Client: The target is a UTRA domain-containing protein from Yersinia alsatica.

Target sequence: MVRSDPYALISDLIEKNYGVKSKEVRQTITAVGVSPKIAKVLGVEPGSPALRIVRRYVDHNGETFVMTISIHPADRYACSIVLRPQS

Starting binder: EEIIAEVAEEEDELIEAVKKRGAVAARFYRKKGSKKVLFGYVVFPPKYKEKAKKLLKLIKEKFQQ

The predicted pose of the binder on its target:
């Protein structure tokens, strides 16, 4: 399977190498304008629309052991979620 | 594809806030040809500072394959 989320790989690496197991991942998605510095890195116009995704990886003691922040230009990324009712 | 990771300096308001709390942050982006497709940060709490340095080396090695 091709993975499109490098942050999932980072969490897996941390869990395997340091014996920490995530209980949950708290994800926050925010619409932002891309800052001038990040715009240059991504090759987009400053202030253009993007999604900022913050993920906090929380262990079984309720402690965050890693946080990731990513910037996704809106024309290159969409967050899709499938919600299924119980039958 | 090539992933570049480096210790984040002073990039934006959020990163500055977490670094003021003593966290270690590293930024990375994914390069596809001449384009950078993904830009992001990995932030480690202060109590994981030494583990964070070691993990950043492993992340670089893992993603450069």
């Amino acid at each position: 399977m091709v993975r499109s989320d490098p942050y999932a790989l980072i969490s897996d690496l941390i869990e395997k190498n340091y014996g920490v197991k995530s209980k949950e991942v708290r994800q926050t998605i925010t619409a932002v304008g891309v800052s001038p510095k990040i715009a240059k890195v991504l090759g987009v116009e400053p202030g253009s629309p993007a999604l900022r995704i913050v993920r906090r990886y929380v262990d079984h003691n309720g402690e965050t052991f890693v946080m990731t922040i990513s910037i996704h230009p809106a024309d290159r990324y969409a967050c899709s979620i499938v919600l299924r009712p119980q039958s | 594809e090539e992933i570049i990771a480096e210790v984040a300096e002073e990039e934006d308001e959020l990163i500055e806030a977490v670094k003021k709390r003593g966290a270690v942050a590293a930024r990375f982006y994914r390069k596809k040809g001449s384009k950078k497709v993904l830009f992001g940060y990995v932030v480690f709490p202060p109590k994981y500072k030494e583990k964070a340095k070691k993990l950043l080396k492993l992340i670089k090695e893992k993603f450069q394959q």

Consultant: All structures and outcomes here are computed, not measured.

Client: What does V43T do?

Consultant: It is predicted to be harmful. Val43, on the binder's third strand, packs against target Met67 and shares a backbone hydrogen bond with it. Threonine is similar in size but leaves no reliable pose, suggesting that a hydroxyl suits this greasy spot poorly.

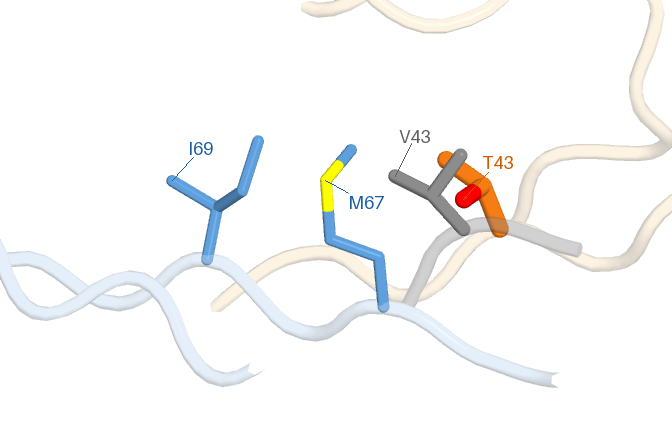
V43T near target Met67 and Ile69, with the old side chain gray, the new one orange and target residues blue. Dashes in these pictures mark polar contacts in a single prediction; some don't hold up in repeat predictions, and the text doesn't count them.

Client: And F63V, in the binder's second helix?

Consultant: It is predicted to be harmless, but is not kept. Valine gives up the ring's packing on target Pro6, Leu9 and Ile10, so those contacts seem dispensable here.

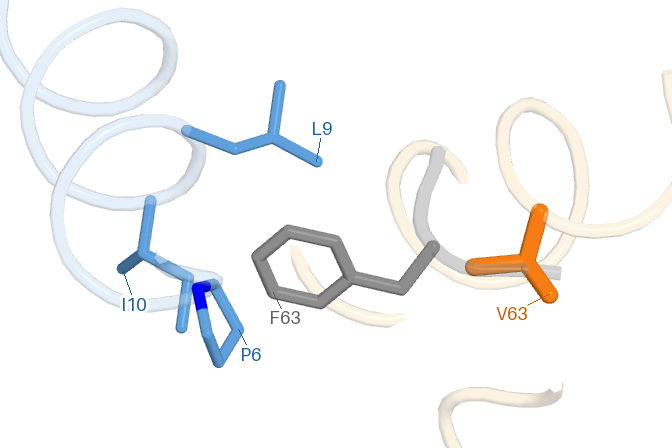
F63V beside target Pro6, Leu9 and Ile10.

Client: What about V43S with Y48H?

Consultant: The pair scores below the running best, still the starting design. No dependable pose remains to replace Val43 on target Met67 and loop residue Tyr48 on target Phe65. Another hydroxyl at 43 is suspect, though histidine may contribute.

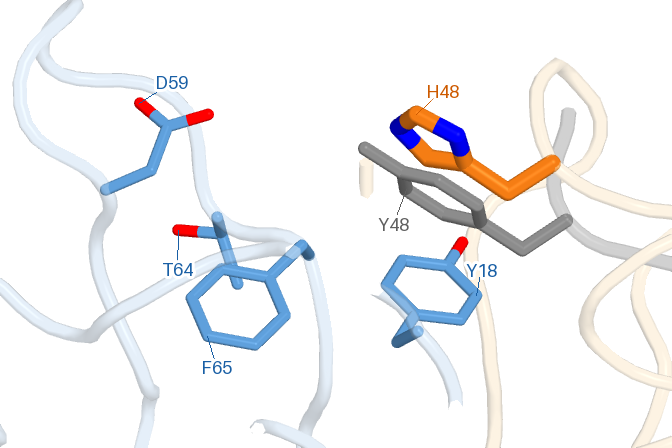
Y48H with target Tyr18, Asp59, Thr64 and Phe65.

Client: How do V18E and F63Y fare?

Consultant: Predicted affinity increases, making this the running best. Glu18, in the binder's first helix, only grazes target Arg56 and Met67, while Tyr63 keeps the packing on target Leu9. Binder Asp12 gains a salt bridge to target Arg52, and binder Leu14 reaches target Val54 and Met67. The first helix may sit better, but neither substitution can be credited alone.

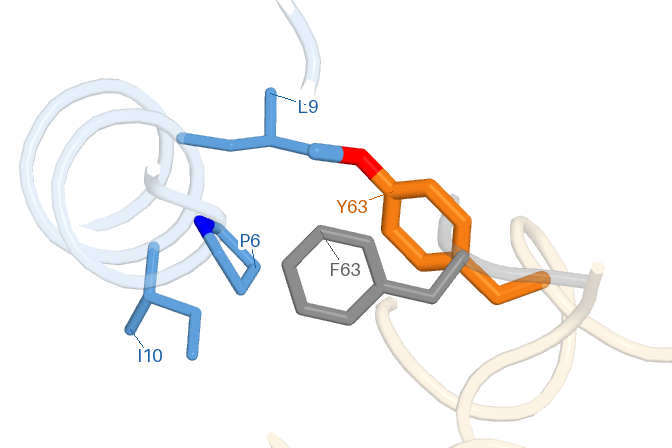
F63Y beside target Pro6, Leu9 and Ile10.

Client: What happens with L38F and L58E?

Consultant: The variant scores level with the running best, which stays. On the third strand, Phe38 trades target Ile38 and Leu42 for Pro6, Tyr7, Ser70 and His72, perhaps an even exchange. Position 58, in the second helix, skims target Asn17 either way.

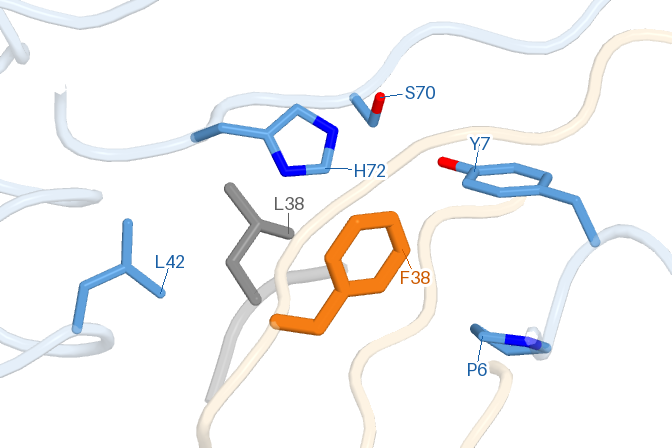
L38F, with the old binder laid onto the new pose, near target Pro6, Tyr7, Leu42, Ser70 and His72.

Client: And G40Q with Y48N?

Consultant: They are disfavored by the calculation. Gln40, on the third strand, adds a hydrogen bond to target Ser70, but Asn48 leaves target Phe65, and binder Lys47 loses its salt bridge to target Glu63. The losses may outweigh the new bond.

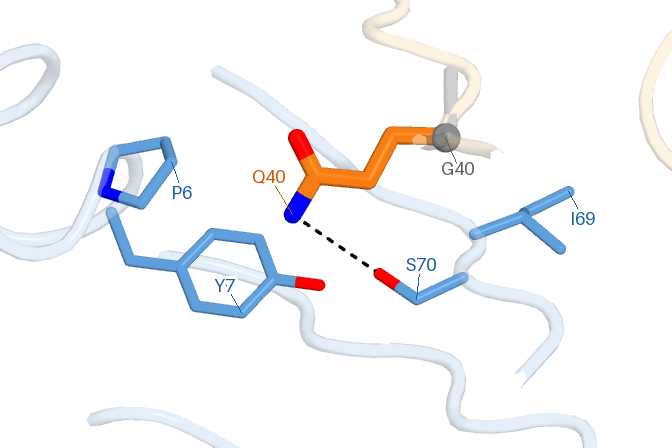
G40Q among target Pro6, Tyr7, Ile69 and Ser70.

Client: What of A5M, G40F, Y41D and L55F together?

Consultant: They are predicted to stabilize the complex and are carried forward. Phe40 packs on target Pro6, Tyr7 and Ser70, plausibly filling space that glycine leaves empty. Neighboring Asp41 keeps the backbone bond to target Ile69 but loses tyrosine's packing. In the second helix, Phe55 retains target Leu13 and Ile14 but loses Tyr18. Met5 makes no lasting contact, and the individual contributions are unresolved.

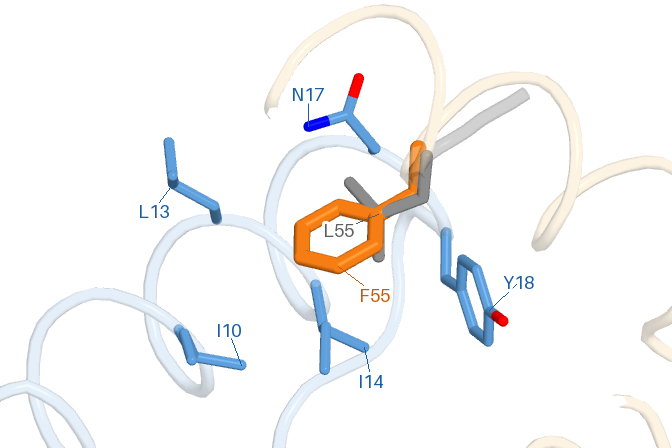
L55F with target Ile10, Leu13, Ile14, Asn17 and Tyr18.

Client: Does D41E change anything?

Consultant: It scores far below the running best. Asp41 bonds to target Ile69 through its backbone, which glutamate could also do, yet no trustworthy pose emerges. The charge is unchanged, and the contacts do not explain the drop.

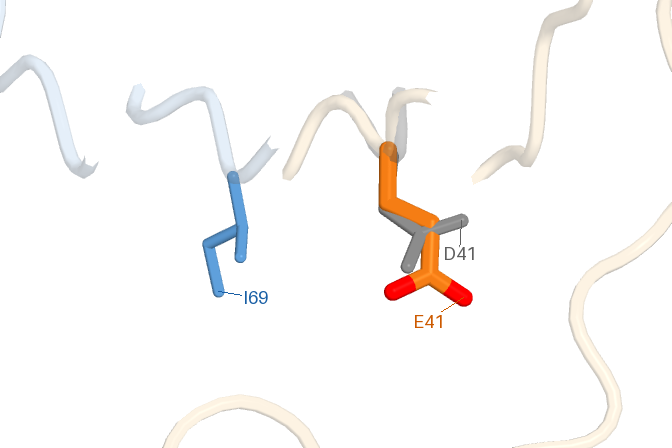
D41E beside target Ile69.

Client: How about R30G, K36E, F39L and F55Q?

Consultant: Predicted affinity decreases. Positions 30 and 36 lose only marginal contacts. Leu39, on the third strand, still packs on target Ile38 and Leu42, while Gln55 leaves target Leu13 and lies against Ile14 and Tyr18. A polar group on that hydrophobic patch could be costly, as could a flexible glycine in the binder's second strand.

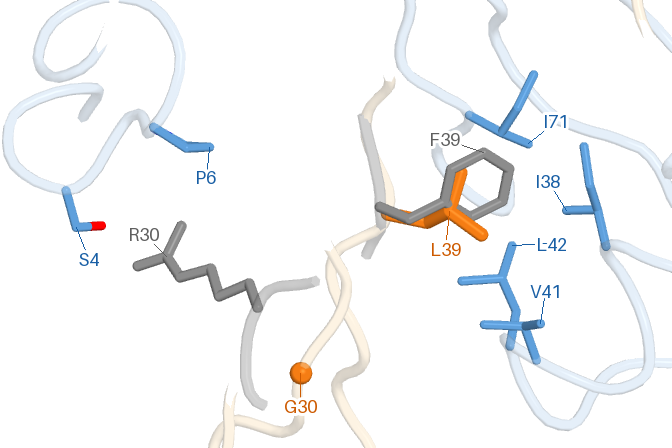
F39L and R30G with target Ser4, Pro6, Ile38, Val41, Leu42 and Ile71.

Client: And F44L alone?

Consultant: It is predicted to be helpful and joins the running best. At the end of the third strand, leucine keeps target Val66 but gives up Ile14 and Tyr18. The smaller side chain may fit more comfortably, though the contacts show no clear gain.

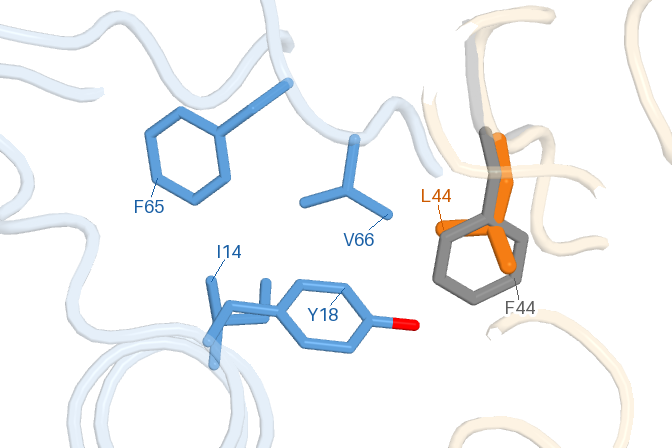
F44L among target Ile14, Tyr18, Phe65 and Val66.

Client: What comes of R30Y, F39R, Y48W and I59M?

Consultant: They are strongly disfavored by the calculation, despite added contacts. Tyr30 hydrogen-bonds to target Ser4, Trp48 extends to target Ile14 and Val20, and Met59 meets target Ile10. Arg39 places a charge against hydrophobic target Ile38, one possible cause.

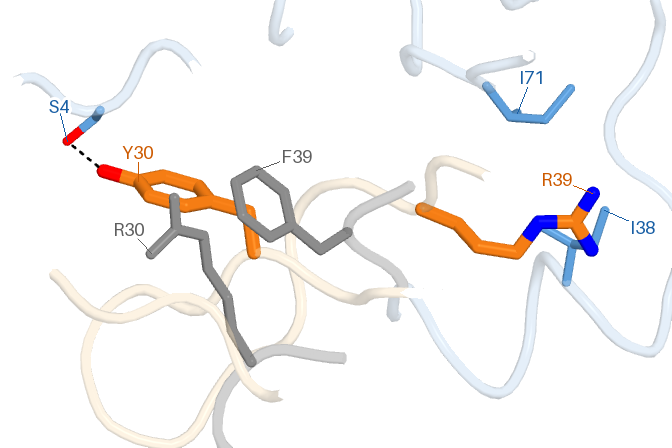
F39R and R30Y with target Ser4, Ile38 and Ile71.

Client: What about V43I?

Consultant: It scores above the running best and replaces it. Isoleucine preserves the backbone bond and packing with target Met67, and also reaches Ile69. Given the threonine and serine results, this site appears to reward a nonpolar, branched side chain with a little more reach.

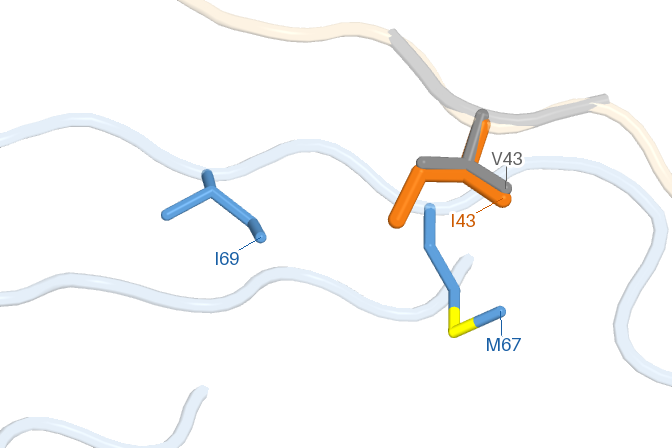
V43I beside target Met67 and Ile69.

Client: And E11D, P46K and F55L?

Consultant: This variant is favored by the calculation and becomes the running best. Leu55 packs on target Leu13, Ile14 and Tyr18, as phenylalanine does, and binder Ile59 gains target Ile10. In the loops, Asp11 just brushes target Lys37 and Lys46 has no stable contact. Leucine may let the second helix settle better, but it is not tested alone.

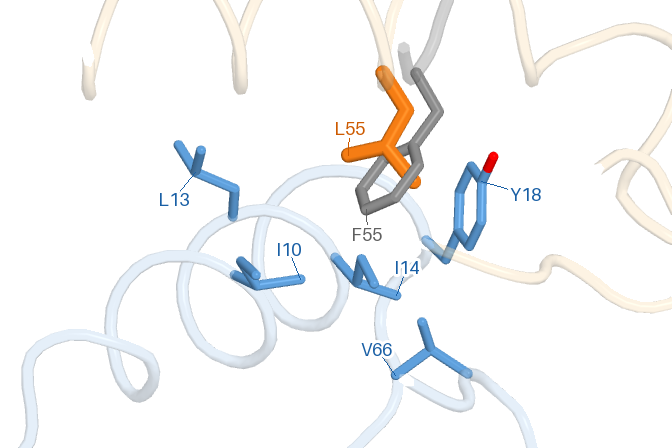
F55L with target Ile10, Leu13, Ile14, Tyr18 and Val66.

Client: How does I3L with L55F compare?

Consultant: Predicted affinity decreases sharply. Position 3 has no steady partner, and Phe55 touches the same residues as leucine. Elsewhere, binder Lys32 loses its backbone bond to target Val41 and its packing on Gly43. The bulkier ring may shift the binder, although it belongs to an earlier favored variant, so context or I3L may matter.

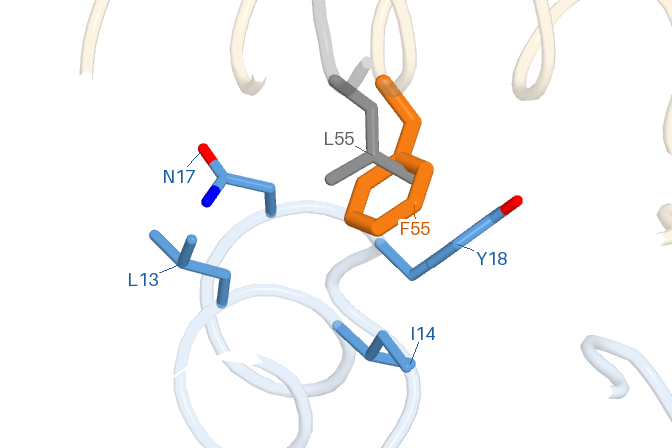
L55F beside target Leu13, Ile14, Asn17 and Tyr18.

Client: What do L38E and P45L do?

Consultant: They are predicted to destabilize the complex greatly. In the loop after the third strand, Leu45 adds packing on target Thr64 and a backbone bond to Phe65, which proline cannot donate. However, Glu38 brings a charge near target Leu42, and binder Glu9 and Lys32 lose contacts. Either substitution could be responsible.

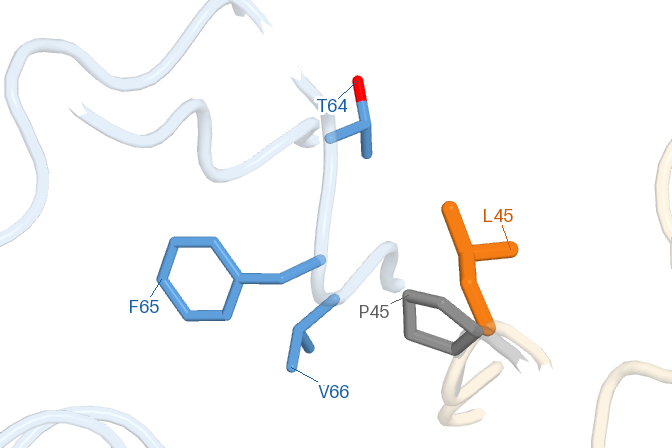
P45L with target Thr64, Phe65 and Val66.

Client: And L14I, S34G, Y48D and K62E?

Consultant: They are predicted to be harmless, and the running best stands. Ile14 keeps target Val54, Met67 and Ile69, Glu62 keeps target Leu9 and Leu13, and position 34 stays out of contact. Asp48 abandons target Tyr18 and Phe65, perhaps offset by a new salt bridge from binder Asp11 to target Lys37. Binder Lys32 loses its contacts here too, so that loss alone probably does not explain the large drops.

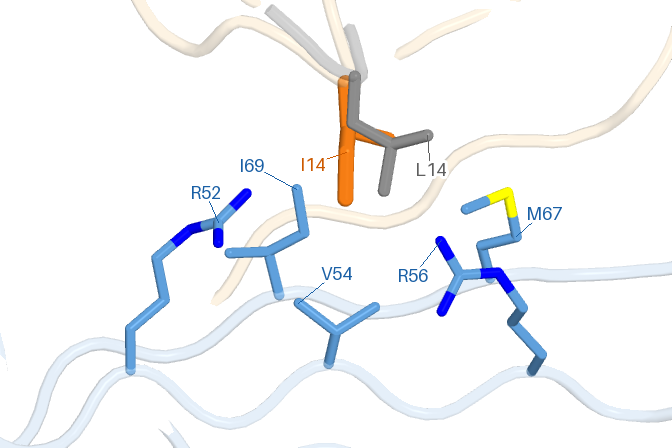
L14I among target Arg52, Val54, Arg56, Met67 and Ile69.

Client: What about I4E, L38E and L55F?

Consultant: They score far below the running best. Position 4 has no steady contact, Phe55 keeps leucine's partners, and Glu38 grazes target Leu42 and His72, while binder Val37 comes off Leu42. Both L38E and L55F recur from strongly disfavored variants, so the blame cannot be divided.

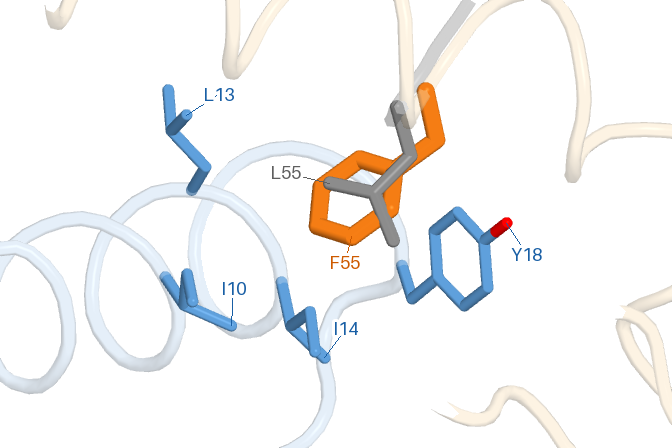
L55F near target Ile10, Leu13, Ile14 and Tyr18.

Client: And L38E, F39A and L58E?

Consultant: They are predicted to be very harmful. Ala39 keeps the backbone bond to target Ile71 but loses the ring's packing on Ile38, Leu42 and Ile71, probably leaving a gap. Glu38 rests on target His72, and Glu58 remains peripheral. Every variant with L38E fares much worse, though it never appears alone.

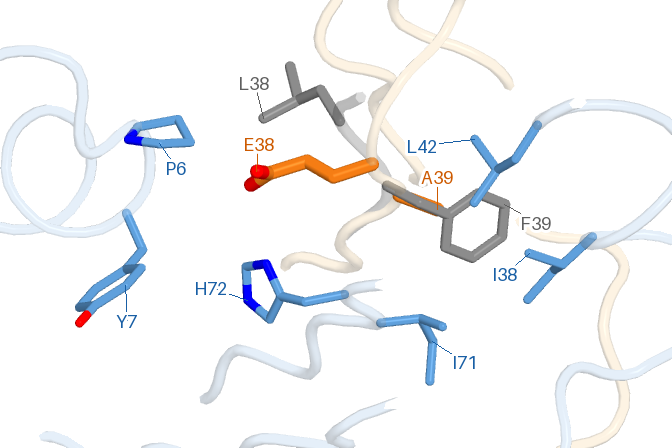
F39A and L38E with target Pro6, Tyr7, Ile38, Leu42, Ile71 and His72.

Client: Which design is best overall?

Consultant: The one carrying A5M, E11D, V18E, G40F, Y41D, V43I, F44L, P46K and F63Y, with leucine restored at 55. It scores far above the start, and its predicted interface is confident.

Final sequence: EEIIMEVAEEDDELIEAEKKRGAVAARFYRKKGSKKVLFFDVILPKKYKEKAKKLLKLIKEKYQQ

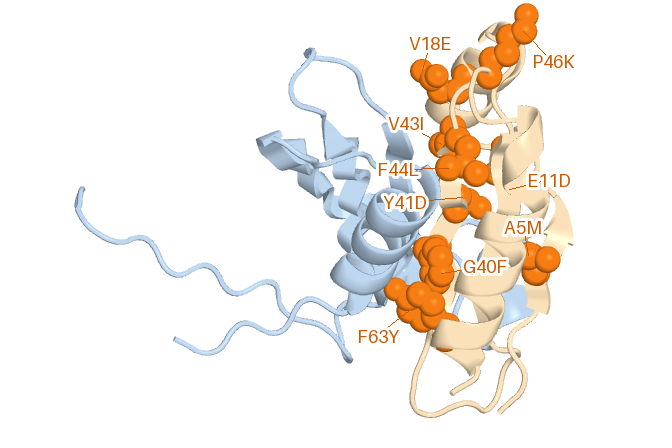
The final complex, with the target pale blue, the binder pale orange and side chains that differ from the start as orange spheres.

Client: What does this target want from a binder?

Consultant: The predictions favor a strand that pairs, through the backbone of binder positions 39, 41 and 43, with target Ile71, Ile69 and Met67. The best-supported side chains are isoleucine at 43, aspartate over glutamate at 41, and leucine over phenylalanine at 44.

With less certainty, they favor phenylalanine at 39 against target Ile38 and Leu42, phenylalanine at 40 against Tyr7, and leucine at 55 against Leu13, Ile14 and Tyr18. Leucine or isoleucine at binder position 14 covers target Val54, Met67 and Ile69, while binder Glu9, Asp12 and Lys47 pair with target Lys37, Arg52 and Glu63.

They disfavor a hydroxyl at 43 and, judging from combined substitutions, glutamate at 38 and alanine or arginine at 39. Extra contacts alone do not ensure higher predicted affinity.